# Minibinder replacements against Ras guanine nucleotide exchange factor I

The target was the N-terminal Ras-GEF domain of Ras guanine nucleotide exchange factor I from Dictyostelium discoideum. Its site comprised an exposed strand and neighboring helices.

Target sequence: LGPQVKAASLNKLVILLTPENNHDLEYTKTFLLMYQSFTTPEILLQKLIQRYHVPQKAGQSVAEWRQRSTHIQLRVLNVLKTWIKDYFSDFSEKLILAIKSLLESMRQTGNMSYAKVISDALNSGL

Starting 64-residue minibinder: LKKKIIYIYIGKDIAYIAHDGKYYKFNRKKRPEGGPKPVPDDPKIMKLEENTPVDTSEEKILEE

Predicted starting complex, target first:
Amino acid sequence: LGPQVKAASLNKLVILLTPENNHDLEYTKTFLLMYQSFTTPEILLQKLIQRYHVPQKAGQSVAEWRQRSTHIQLRVLNVLKTWIKDYFSDFSEKLILAIKSLLESMRQTGNMSYAKVISDALNSGL
Amino acid sequence: LKKKIIYIYIGKDIAYIAHDGKYYKFNRKKRPEGGPKPVPDDPKIMKLEENTPVDTSEEKILEE
């Protein structure tokens, strides 16, 4: 309930937005409200897409990698869904096409439910 | 890309941003019309910059 104070790079702020474990809904809502003071929708989407594609670390088993990836991907989905629903005007046609490209990647890797969550959000705003 | 440090204070009703020599004040419930606009120097925001330790740790997952 006390004030939150952060001093960090954009990359670090995006990592804090999409943590593997416990997420901060108040931080997420406030970030999405104010991010255009320090970055652009284009750059933010780029960072979220990069975060979604979690690299497998050397020595990491496929099972460990999938578990970590799933946690992070769900955070990215929640951020993207909230952003589309609350601030749809932030998305140019070019950005909507980039999101649709991400959805196709989700479908090609078997993540149909992820693609449905985001496509439903897009349809509500279109 | 060279990273700049973003200072964020999130209070109950007001949030502050300091970035690239500019200061921003936000109502936490509604975006300003016309997008974020810098505000004049504010002693509270200036103290934020002076007194908040910068987290320089970065995840290698995100590119510069």

The binder's first strand paired with target Q4 to A8, its sheet covered target M34 and F38, and its tail ran past target N11, K12 and Q50. All structures and outcomes here came from computational prediction, not measurement. Each mutant was built on the running best, initially the starting design.

1. One would expect the mutant with I17->A, H19->M and P53->F to bind about as tightly as the running best. On the binder's second strand, the smaller A17 still reached target M34 and F38, and M19 lay against F38 as histidine had. Loop position 53 only grazed target A7 with either side chain. None was kept.

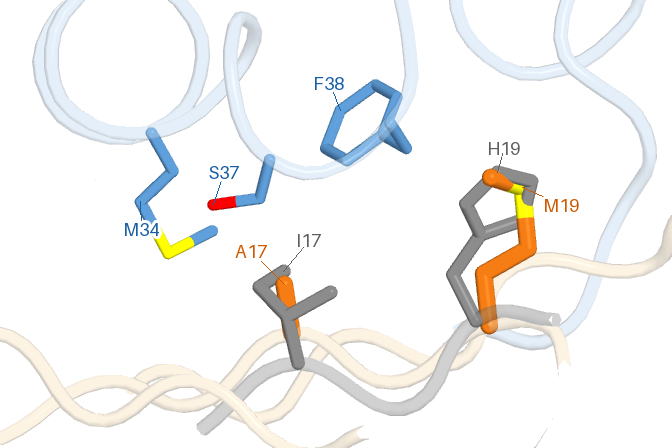
I17->A and H19->M beside target M34, S37 and F38, with old side chains gray, new ones orange and target residues blue. Each close-up shows one of several predicted models, with close polar atoms joined by dashes; the description keeps to bonds found in a majority of the models.

2. Consider I17->V with I61->E, which improved predicted binding and became the running best. V17 preserved the packing against target M34 and F38. In the tail, I61 had rested on target P55, whereas E61 formed salt bridges with target R51, K57 and R68. Matching an acid to this basic patch plausibly helped, though neither replacement was tested alone.

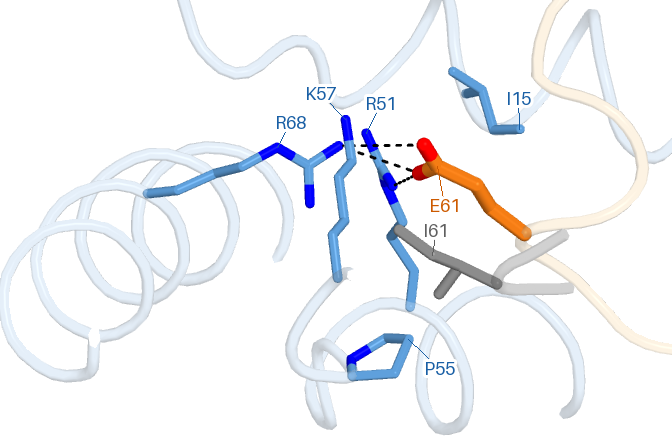
I61->E with target R51, P55, K57 and R68.

3. Model output for I6->V with E63->K showed essentially unaltered binding. On the first strand, the shorter V6 lost target L10 but retained L13, F38 and the backbone hydrogen bond to A8. Tail position 63 bonded to target N11, K47 and Q50 through its backbone, perhaps explaining why charge reversal was tolerated. The running best stood.

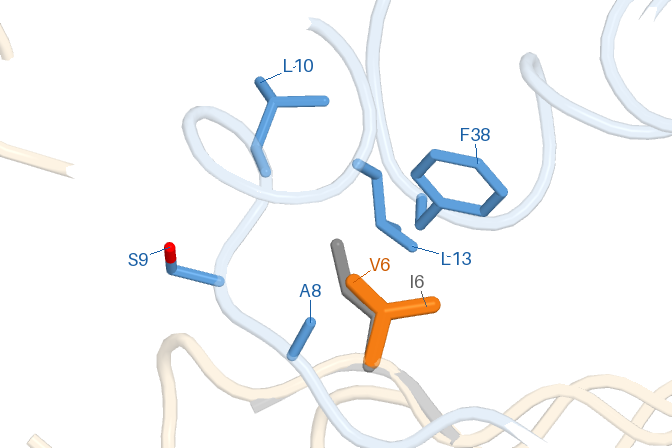
I6->V with target A8, L10, L13 and F38.

4. The mutant combining R28->K and E63->K was expected to bind about as well as the running best and was set aside. Loop residue K28 conserved the positive charge and the salt bridge to target E26, while arginine's hydrogen bond to target T30 gave way to packing. K63 again maintained the backbone bonds.

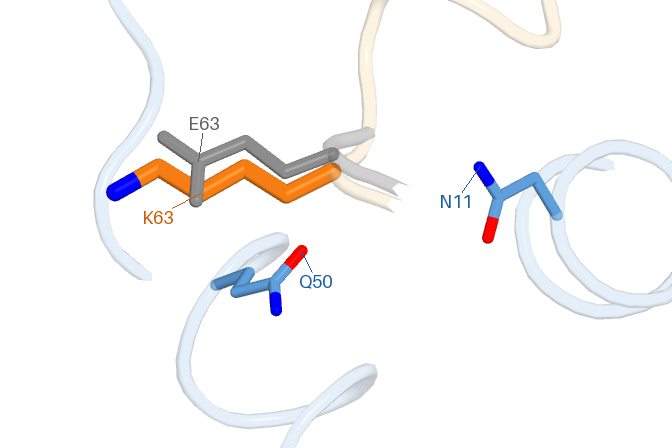
E63->K with target N11 and Q50.

5. Together, I6->V, E49->F and E63->K tended to improve modelled binding slightly, and all were carried forward. V6 again lost target L10, and K63 held its backbone bonds. Only F49 distinguished this mutant from mutant 3, pointing to that helix position. Glutamate had made no lasting contact there, but phenylalanine merely brushed target V5, so the contacts explained little.

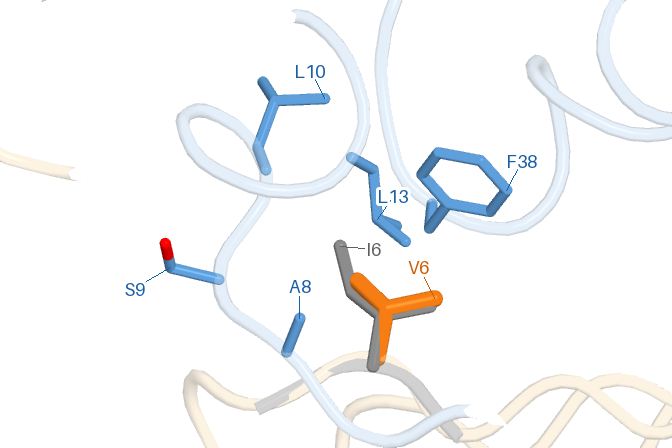
I6->V near target A8, L10, L13 and F38.

6. For L48->I, the model indicated slightly improved binding, and the replacement joined the running best. Leucine in the binder's helix had hardly reached target V5, whereas isoleucine packed against it. Branching closer to the backbone probably placed nonpolar surface where it better met this valine.

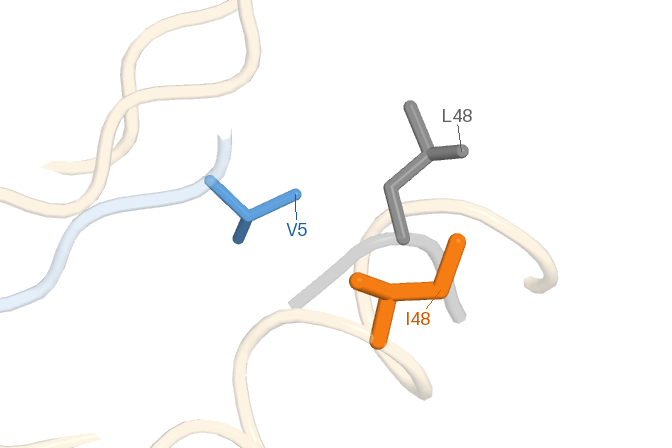
L48->I with target V5.

7. One would expect the I5->K mutant to bind about as tightly as the running best. Just before the first strand, I5 had touched target A7 and A8, while lysine touched only A8. Elsewhere, binder I10 and V17 regained packing against target Y27 and F38, respectively, possibly offsetting the loss. I5 stayed.

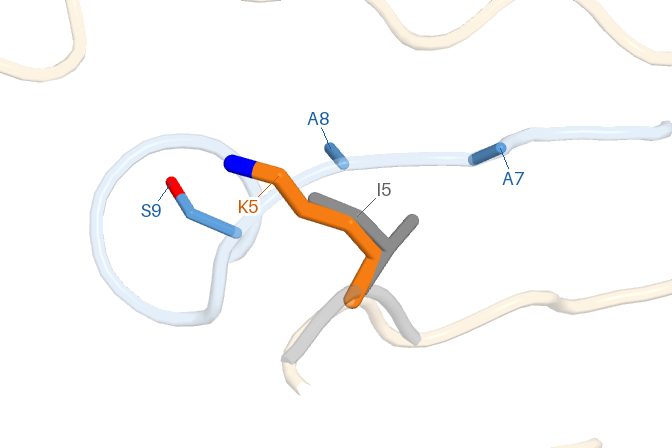
I5->K with target A7, A8 and S9.

8. Consider L62->W, which left predicted binding about the same. This tail leucine lay among target N11, V14, I15, Q50 and R51. The larger tryptophan also reached target K47 and hydrogen-bonded to Q50, but binder E61 lost its salt bridge to target K57. Gains and losses may have cancelled, and L62 was retained.

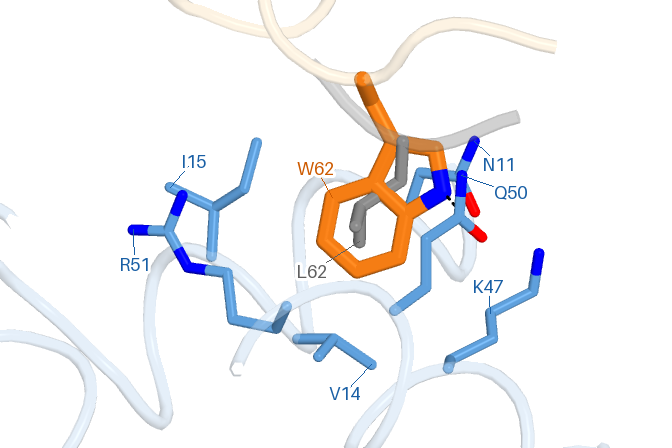
L62->W with target N11, V14, I15, K47, Q50 and R51.

9. Model output for R31->N showed little change in binding. The loop arginine had formed a salt bridge with target D90 and hydrogen bonds to the backbone of target L32 and L33. Asparagine kept only the packing against target L33 and Y87, suggesting that those polar links added little net benefit. R31 remained.

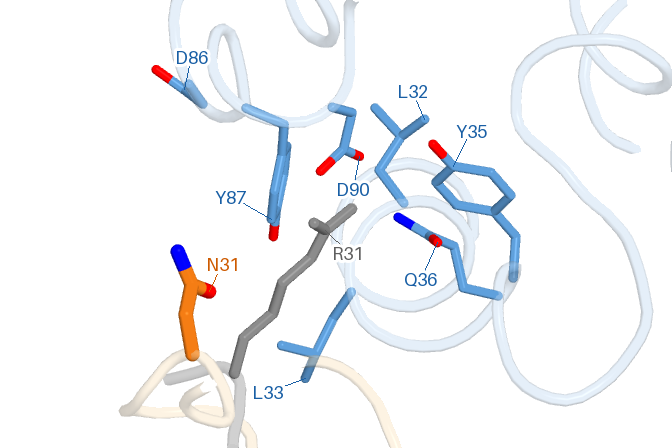
R31->N with target L32, L33, Y87 and D90.

10. With Y24->N and P36->N, binding was expected to roughly match the running best. N24, on the third strand, still met target S37, while loop residue N36 gave up proline's contacts with target Q36 and S37. That loop packing therefore appeared dispensable. Neither replacement was adopted.

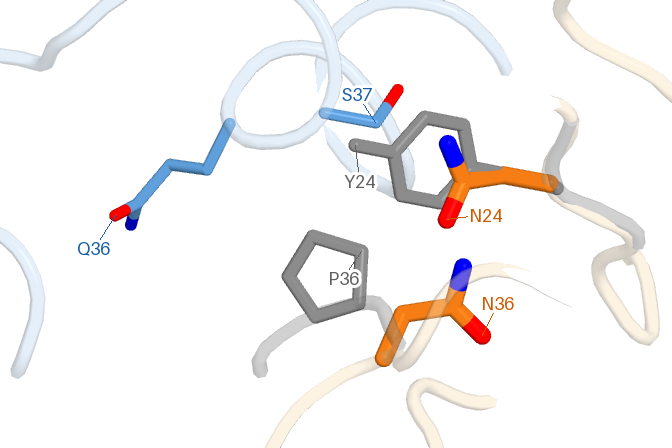
Y24->N and P36->N with target Q36 and S37.

11. The tail pair E61->F and E64->D tended to leave computed binding alone and was not kept. F61 traded the salt bridges for packing against target R51, H53, V54 and P55. D64 made a backbone hydrogen bond to target K47, which E64 had only skimmed. Aromatic packing might thus substitute for charge pairing, although D64 could also have compensated.

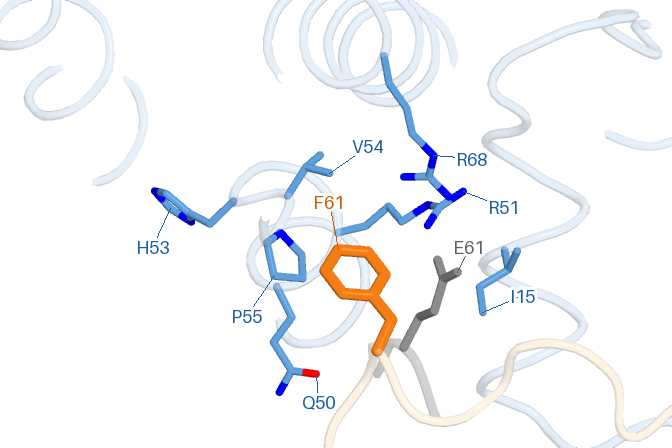
E61->F with target R51, H53, V54, P55 and R68.

12. For E59->D, the model gave essentially unchanged binding. The shorter acid preserved the tail's hydrogen bond to target S9 and backbone bond to target N11, so either length seemed adequate, despite some shifts in neighboring contacts. E59 stayed.

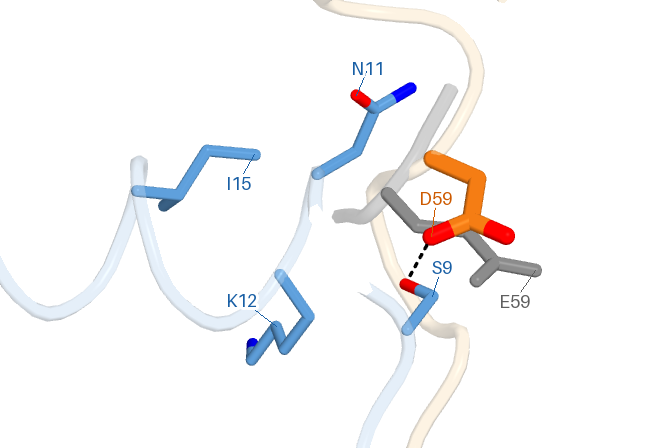
E59->D with target S9, N11, K12 and I15.

13. One would expect the Y9->F mutant to bind about as tightly as the running best. Either ring on the first strand lay against target P3 and V5, suggesting that the tyrosine hydroxyl contributed little. Y9 was retained.

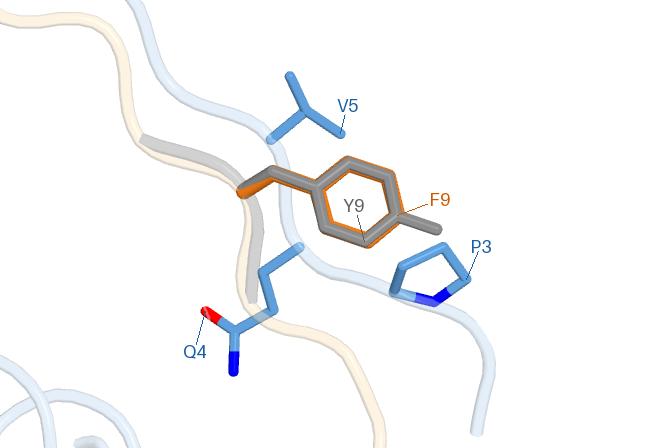
Y9->F with target P3, Q4 and V5.

14. Consider I5->Q with R31->L, which made little difference to predicted binding. Q5 lost target A7, kept A8 and added a hydrogen bond to the backbone of target S9. L31 touched only target Y87, again suggesting that arginine's polar links were replaceable. Neither was carried forward.

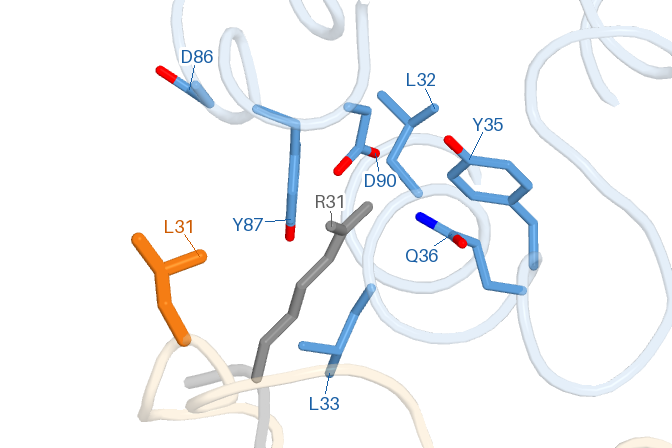
R31->L with target L32, L33, Y87 and D90.

The overall best was mutant 6, carrying I6->V, I17->V, L48->I, E49->F, I61->E and E63->K. Its predicted binding was far better than that of the starting design, and its interface was modelled with confidence.

Final sequence: LKKKIVYIYIGKDIAYVAHDGKYYKFNRKKRPEGGPKPVPDDPKIMKIFENTPVDTSEEKELKE

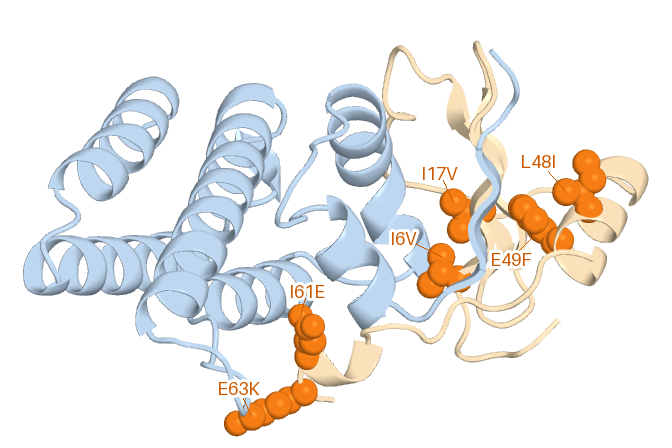
The final complex, with the target pale blue, the binder pale orange and side chains differing from the start as orange spheres.

The predictions favored a binder whose positions 6, 8 and 10 paired backbone to backbone with target A8, K6 and Q4, while nonpolar side chains at 6, 8, 17 and 26 covered the patch formed by target L13, L33, M34 and F38. Binder I8, I10 and F26 were never varied, so their roles rested on modelled contacts alone, as did the pairing of binder D55 and E58 with target K12. Near target V5, isoleucine at binder 48 and phenylalanine at 49 were each slightly preferred.

In the tail, the favored design placed glutamate at 61 against target R51, K57 and R68, though its gain came alongside V17 and a mutant with phenylalanine there did comparably. Binder 62 accepted either leucine or tryptophan, and 63 worked mainly through its backbone. No mutant was plainly worse, so no side chain was ruled out. The thing to avoid was assuming that more contacts meant tighter predicted binding: extra bulk at 62 brought no advantage, and removing the polar links at 31 carried no evident cost.